Editing a nanobody against a DUF1273 family protein

The nanobody covered a patch of helices, strands and loops formed mostly by the C-terminal part of its target, a DUF1273 family protein from an Oscillospiraceae bacterium. The surface mixed hydrophobic and charged side chains with exposed backbone. Every structure and binding outcome described here was computed rather than measured.

Target sequence: MISKKEVPGVKICCFTGHRTIAPTTRTYLVALLNKTLEDLIADGFTEFRTGGARGFDTLAALSVLALRQKHPHVRLCLYLPCRDQTKDWPLGDHVIFENILKQADEVHYLFPTYEKGCMHARNRALVDGSDLCIAYLTENRGGTLYTCSYALKQGVALLNLYDKLS

Starting nanobody: QVQLVESGGGLVQAGGSLRLSCAASGSTISFSQFGWYRQAPGKQRELVAAISYGGLTVYADSVKGRFTLSRDNAKNTVYLQMNSLKPEDTAVYYCNVASYGSYWGQGTQVTVSS

Predicted complex (target, then binder):
Amino acid sequence: MISKKEVPGVKICCFTGHRTIAPTTRTYLVALLNKTLEDLIADGFTEFRTGGARGFDTLAALSVLALRQKHPHVRLCLYLPCRDQTKDWPLGDHVIFENILKQADEVHYLFPTYEKGCMHARNRALVDGSDLCIAYLTENRGGTLYTCSYALKQGVALLNLYDKLS
Amino acid sequence: QVQLVESGGGLVQAGGSLRLSCAASGSTISFSQFGWYRQAPGKQRELVAAISYGGLTVYADSVKGRFTLSRDNAKNTVYLQMNSLKPEDTAVYYCNVASYGSYWGQGTQVTVSS
Repeated sequence: MISKKEVPGVKICCFTGHRTIAPTTRTYLVALLNKTLEDLIADGFTEFRTGGARGFDTLAALSVLALRQKHPHVRLCLYLPCRDQTKDWPLGDHVIFENILKQADEVHYLFPTYEKGCMHARNRALVDGSDLCIAYLTENRGGTLYTCSYALKQGVALLNLYDKLS
Repeated sequence: QVQLVESGGGLVQAGGSLRLSCAASGSTISFSQFGWYRQAPGKQRELVAAISYGGLTVYADSVKGRFTLSRDNAKNTVYLQMNSLKPEDTAVYYCNVASYGSYWGQGTQVTVSS
């Protein structure tokens, strides 16, 4: 079957970003993200894919869920590397993740448990078939750089919100 | 709508250089991503290089070290410097700009003679 999106006319946005967001930046990042998402929804985007990580992934998921209240056709789809991703997380982060998990429209597990390469496989699955990748990339390193570079290689448009905050 | 103006293609001897440019105009300026793709006769279109608004670049393995992609955000223009050209680089080169939508140039022919 096709490696592209499977539903014609559906516009898909994925997210990638660092797991830590400076407190002084968070308010401005949230405001920019919400404005960007409203514009995308108005432009026909309906499916939003997050990786379920802490930091930007969580922020993006919560923003999509909040906007879904106003735009009921909007869907949150989680792409998780494995089922035990949160096993070592602080309780507060785990509770937030479980709340997001319960509300997501779709949940995709790449592997049943952690395997070598599962994070990269999840990152590729986020991007494959997406029309736009929204990023929070402040340093050219780590999994966020991997996903941004992959998006560029696949011809998926990349919007790095950090570029607009500076 | 986005308008793309490509230039710089032509005929060149193997080992030579060419510089392609692509100027974009329209409403995509705030986070546009540029890419160069190429298509040789009988082959599928392939990525050559892409650059994000913030300057993150990627290159096809076949052109790494020989091609350099850069952008001038003030002019909304990207440049592909192609050095050490080989006959295998012969193709029509297409500029692509992506934002909320994806827009393509008409293409410019690059021919590398042996």

Numbering runs sequentially along each chain, without an antibody scheme. At the start, the binder's CDR1 lay against target L152 and the stretch from V156 to L159. CDR2 covered the helix from L145 to K153 and reached D163, while CDR3 met A157 and L40. Each design was made from the best one so far, called the parent, and compared with it.

The first design changed A to L at position 50, Y to G at 59 and Y to W at 100. Predicted binding was sharply reduced. In the parent, CDR2 residues A50 and Y59 had grazed target L152 and K153, and Y100 in CDR3 had rested on L40. The variant had no reliable placement, so its contacts offered no explanation.

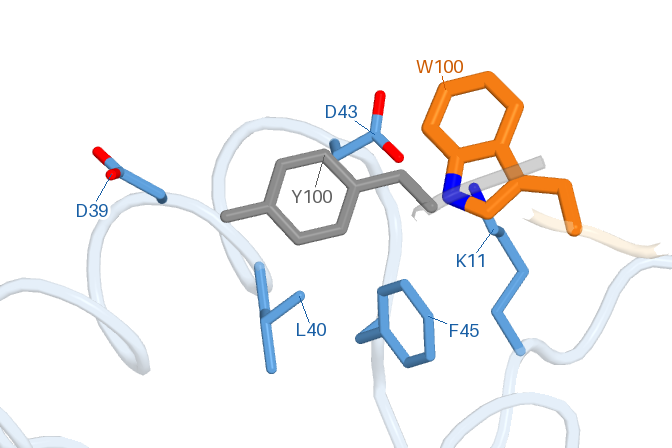
Y to W at position 100, overlaid on the parent's pose near target L40, D43 and F45, with the old side chain gray, the new one orange and target residues blue. Here and below, any dashes link polar atoms that lie close in one sampled model; the discussion ignores those that don't recur across predictions.

With S to G at position 99, predicted binding was essentially unchanged. Both residues only brushed target L132 and A157, suggesting that this CDR3 side chain contributed little. Some contacts elsewhere, including binder F31 against target L159, disappeared without evident cost. The parent was retained.

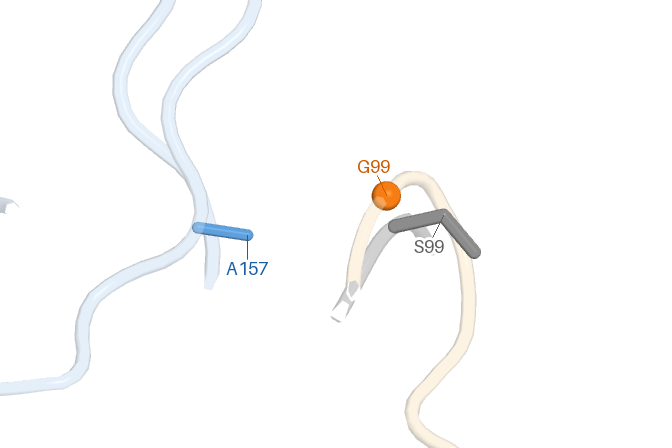
S to G at position 99, beside target A157.

Next came S to F at position 52, G to D at 54, L to F at 56 and Y to F at 59. The modelled interface deteriorated severely. Binder S52 and L56 had lain against the target helix around L152, and the backbone of G54 had hydrogen-bonded to D163. New rings might have crowded this part of CDR2, but no dependable pose emerged to show it.

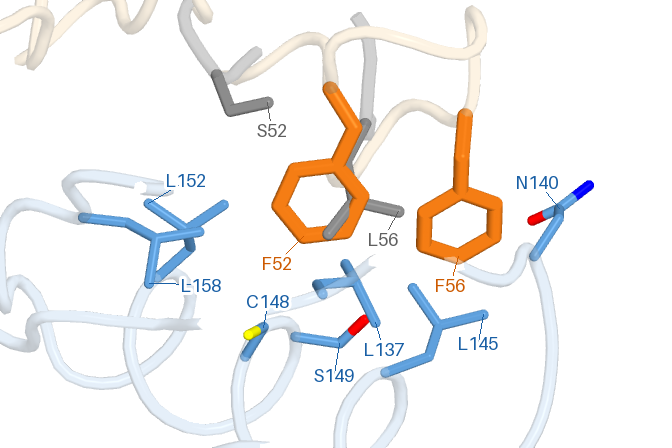
L to F at position 56 and S to F at 52, near target L145, C148 and L152.

A design combining F to W at position 31, G to D at 54, A to V at 98 and Y to P at 100 was expected to be a weaker binder. The pose shifted. W31 spread across target L132, A157 and L159, but V98 only skimmed A157 and G155, and P100 lost L40. D54 brought a negative charge close to target D163, a plausible source of repulsion.

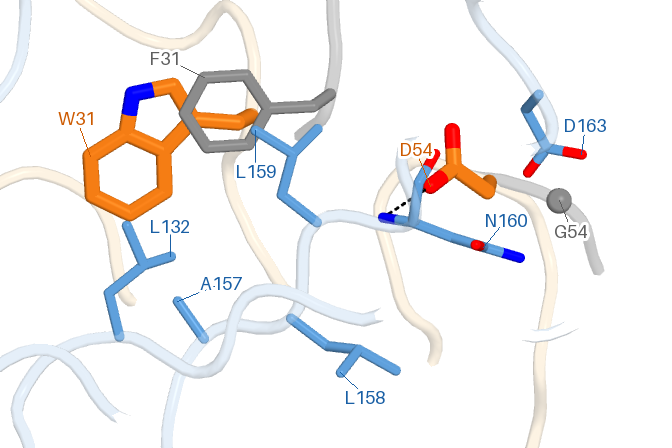
F to W at position 31 and G to D at 54, with target L132, L159 and D163.

Y to Q at position 100 left predicted binding about the same. The ring's packing on target L40 gave way to faint contact with L40 and D43, so an aromatic residue seemed dispensable in this parent. The edit was not kept.

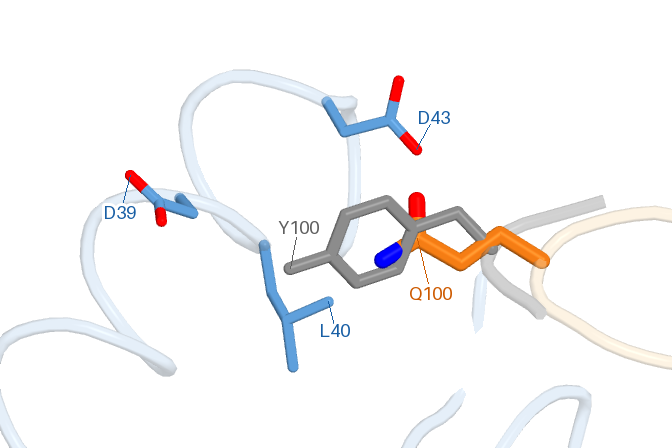
Y to Q at position 100, near target D39, L40 and D43.

After A to R at position 98, the modelled interface improved greatly. Alanine had packed only on target A157. Arginine kept that contact, extended to G155 and hydrogen-bonded to its backbone. Its long chain and hydrogen-bond donors probably suited the exposed carbonyl of this target loop. This design became the parent.

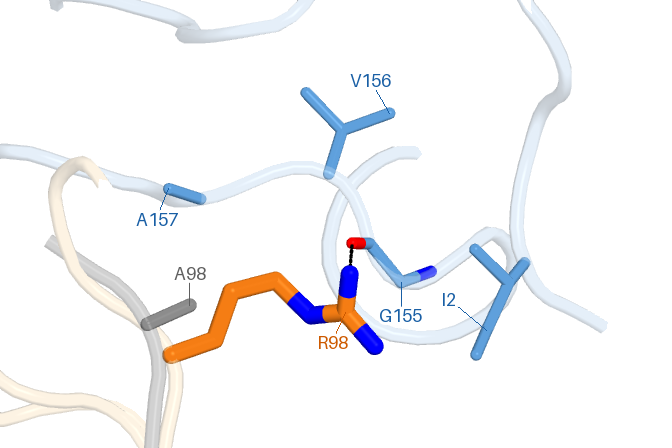
A to R at position 98, beside target G155, V156 and A157.

Changing F to Y at position 31, Q to D at 33 and S to T at 99 improved predicted binding. In CDR1, the ring at 31 moved from target L159 to D163 and K164, polar neighbors that could suit a tyrosine. D33 lost glutamine's hydrogen bond to the target V156 backbone but kept the one to L158 and packed on L152 and L158. T99 stayed peripheral. Binder R98 also gained a bond to the target L152 backbone, and Y100 reached L132. Credit could not be divided, and all three edits were carried forward.

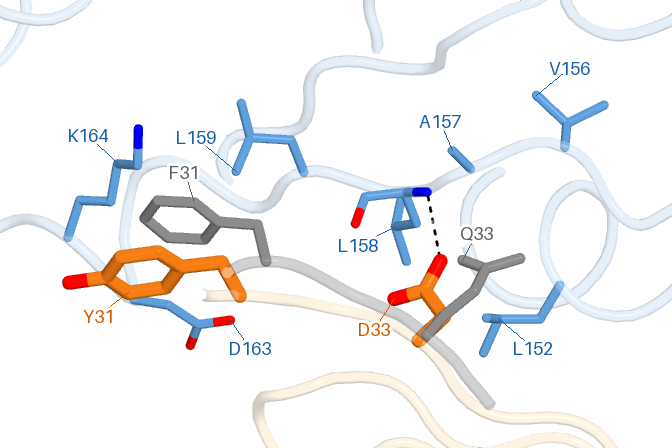
Q to D at position 33 and F to Y at 31, with target L152, L158, D163 and K164.

Y to F at position 31, G to D at 54 and Y to R at 100 gave a design expected to be a much weaker binder. The pose shifted, F31 returned to target L159, and binder Y53 left D163. R100 traded hydrophobic packing for a salt bridge with target D43. D54 hydrogen-bonded to target N160 but again sat near D163, where like charges may have outweighed the new polar contacts.

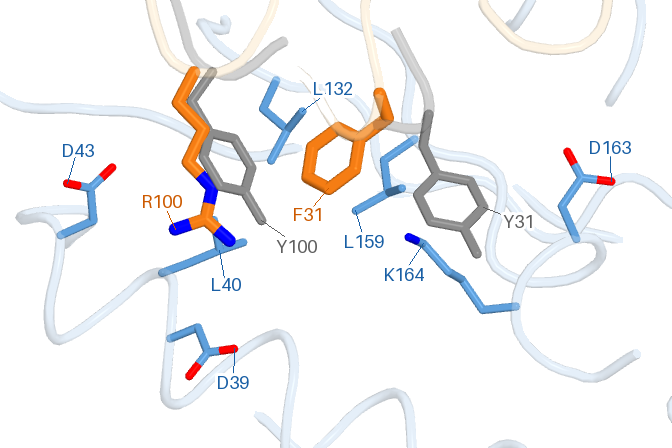
Y to F at position 31 and Y to R at 100, with target D43, L159 and D163.

Predicted binding was greatly reduced by I to V at position 51, Y to V at 53 and G to I at 54. Binder Y53 and G54 had both engaged target D163, whereas I51 had scarcely met L152. Branched hydrophobic residues may have been poor neighbors for that carboxylate, although the model yielded no trustworthy pose.

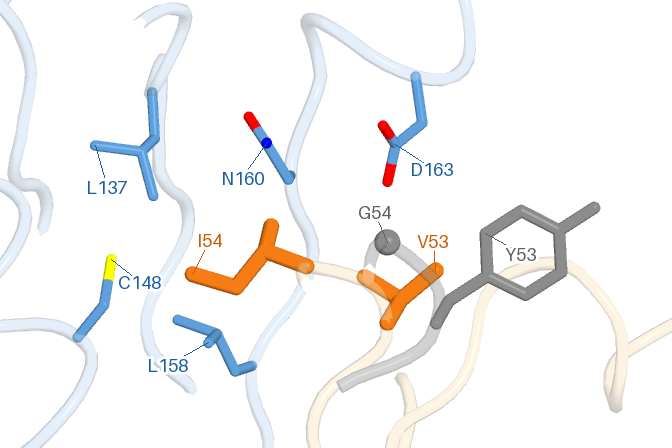
G to I at position 54 and Y to V at 53, near target L158, N160 and D163.

With I to L at position 51, S to V at 52 and L to M at 56, the modelled interface deteriorated markedly. The parent's S52 had packed on target L152, and its L56 on L145, C148 and L152. The variant could not be placed with confidence. That such modest edits were costly suggested a shape-sensitive fit against the helix.

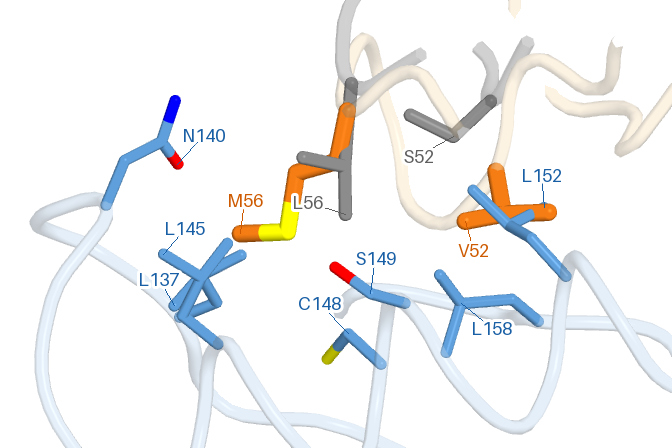
L to M at position 56 and S to V at 52, overlaid on the parent's pose near target L145, C148 and L152.

S to A at position 32 made no appreciable difference to predicted binding. Neither residue at this CDR1 position held a steady contact with the target, and the parent stayed.

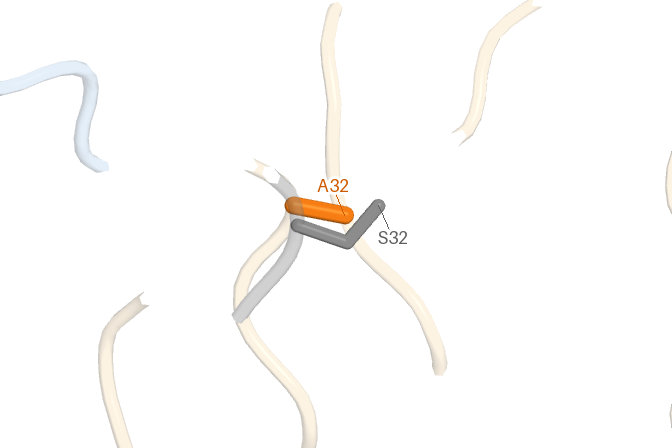
S to A at position 32, with no target residue close enough to draw.

Another design carried Y to N at position 53, V to I at 58, T to P at 99 and Y to M at 100. It was expected to be a far weaker binder. I58 preserved valine's contacts with target S149, L152 and K153, P99 remained marginal, and M100 exchanged L40 and L132 for F45. Binder N53, Y31 and G54 no longer held target D163, which seemed the likeliest cause.

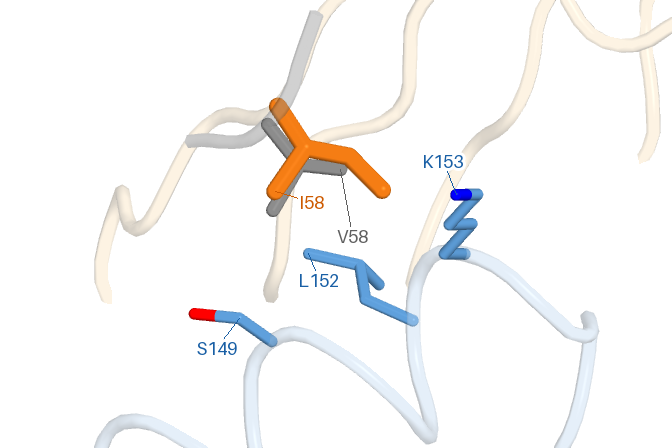
V to I at position 58, against target S149, L152 and K153.

Y to Q at position 31, D to Q at 33 and V to G at 58 reduced predicted binding substantially. Q31 only grazed target D163 and K164, Q33 lost packing on L158, and G58 had no side chain to cover the helix. The hydrogen bonds from binder G54 to target D163 and from R98 to L152 also vanished. A new salt bridge between framework D61 and target K153 apparently could not compensate.

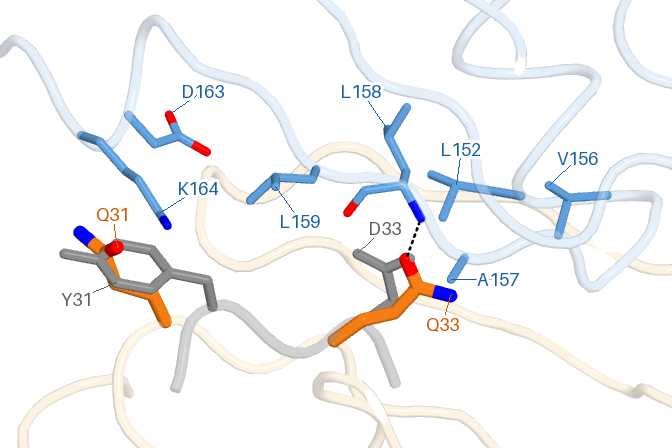
D to Q at position 33 and Y to Q at 31, with target L152, L158, D163 and K164.

The modelled interface deteriorated with T to I at position 28, S to R at 30, D to Q at 33 and G to N at 101. Of these positions, only 33 touched the target. Glutamine regained the bond to the target V156 backbone but gave up packing on L158, and binder R98 lost its bond to L152. The edit at 33 was therefore the most direct suspect.

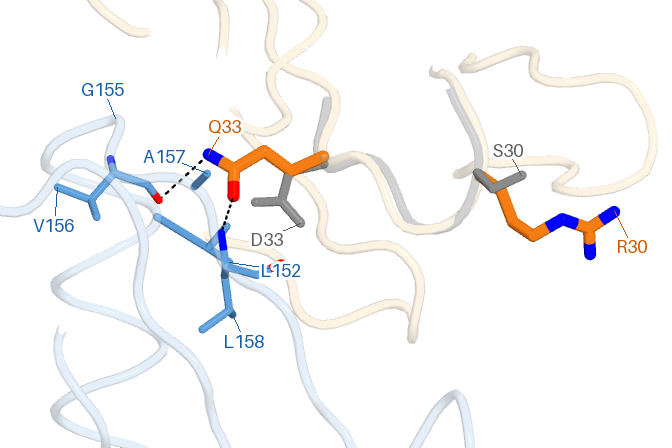
D to Q at position 33 and S to R at 30, with target L152, V156 and L158.

S to R at position 30, S to A at 32, F to M at 34 and G to N at 101 produced a design expected to be a stronger binder. None of these residues contacted the target steadily, before or after. Binder Y100 gained a hydrogen bond to target D43, while R98 lost its bond to L152. The contacts did not fully explain the gain, which may have come from altered support of CDR1 and CDR3. This design became the parent.

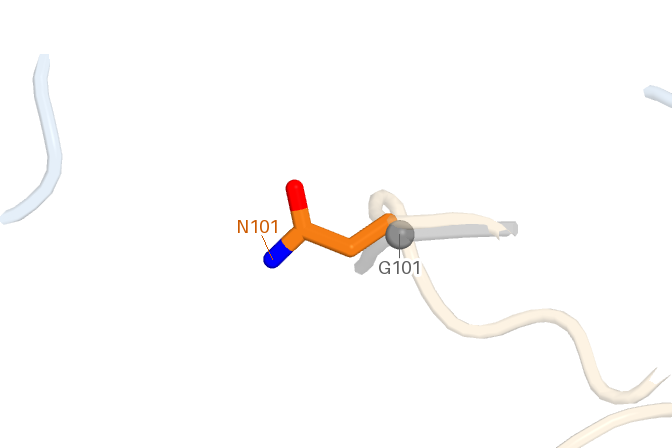
G to N at position 101, with no target residue close enough to draw.

Following S to G at position 52, G to Y at 54 and T to V at 99, predicted binding was heavily reduced. The parent's S52 and T99 had made only light contacts, but G54 had hydrogen-bonded to target D163. No credible pose was found. As with the other replacements at 54, the turn may have needed glycine's small size or backbone freedom.

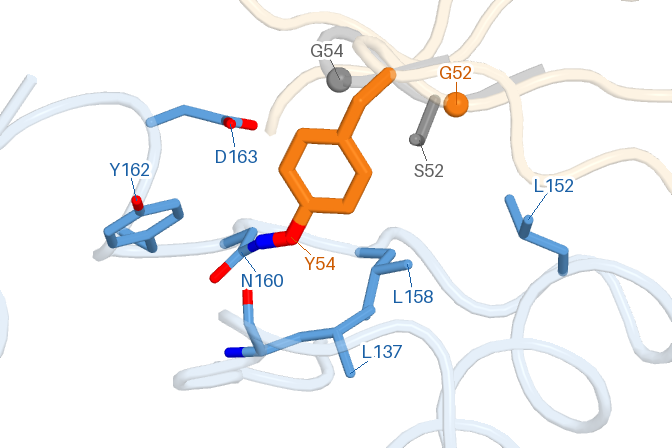
G to Y at position 54 and S to G at 52, near target L152, L158 and D163.

D to E at position 33 reduced predicted binding. Glutamate kept the charge, the contact with target L152 and the bond to the L158 backbone, but lost packing on L158. Since the similarly long glutamine also lacked that packing, aspartate's shorter reach probably fitted better.

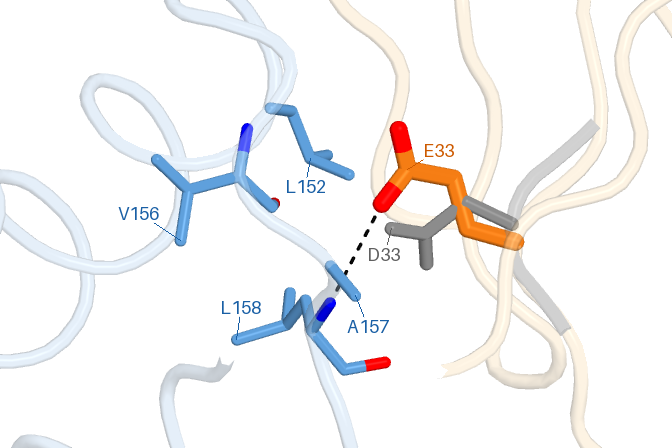
D to E at position 33, with target L152, V156, A157 and L158.

The best design overall carried R30, Y31, A32, D33, M34, R98, T99 and N101. Its interface was modelled with confidence, and it was expected to be a much stronger binder than the starting nanobody.

Final nanobody: QVQLVESGGGLVQAGGSLRLSCAASGSTIRYADMGWYRQAPGKQRELVAAISYGGLTVYADSVKGRFTLSRDNAKNTVYLQMNSLKPEDTAVYYCNVRTYNSYWGQGTQVTVSS

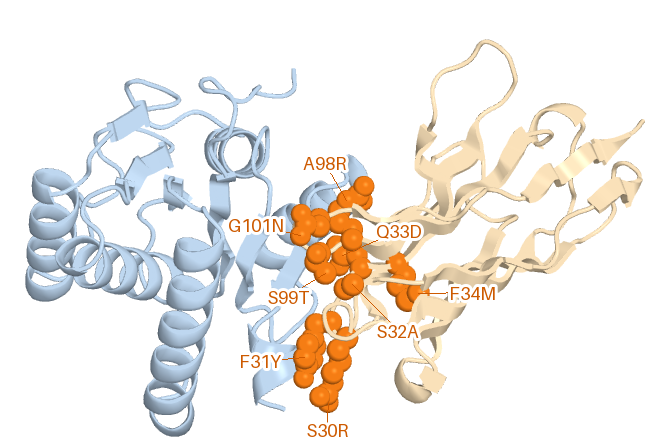
The final complex, with the target pale blue, the binder pale orange and side chains that differ from the start shown as orange spheres.

For this target, the predictions favored polar groups that met exposed backbone. The clearest cases, each tested by a single edit, were a long hydrogen-bond donor, R98, at target G155 and a short acceptor, D33, at target L158. They also favored keeping hydrophobic L56 and V58 on the target helix around L152, with small S52 alongside and framework L47 and D61 at target K153. Target D163 was best served by the binder's Y31 and Y53 rings and the G54 backbone. Binder Y100 covered target L40, F45 and L132 and bonded to D43, though glutamine had been tolerated there earlier.

The predictions argued against lengthening residue 33, replacing G54, bringing negative charge near target D163 or reshaping CDR2 against the helix. The CDR2 cautions were less certain, because those edits always came in groups.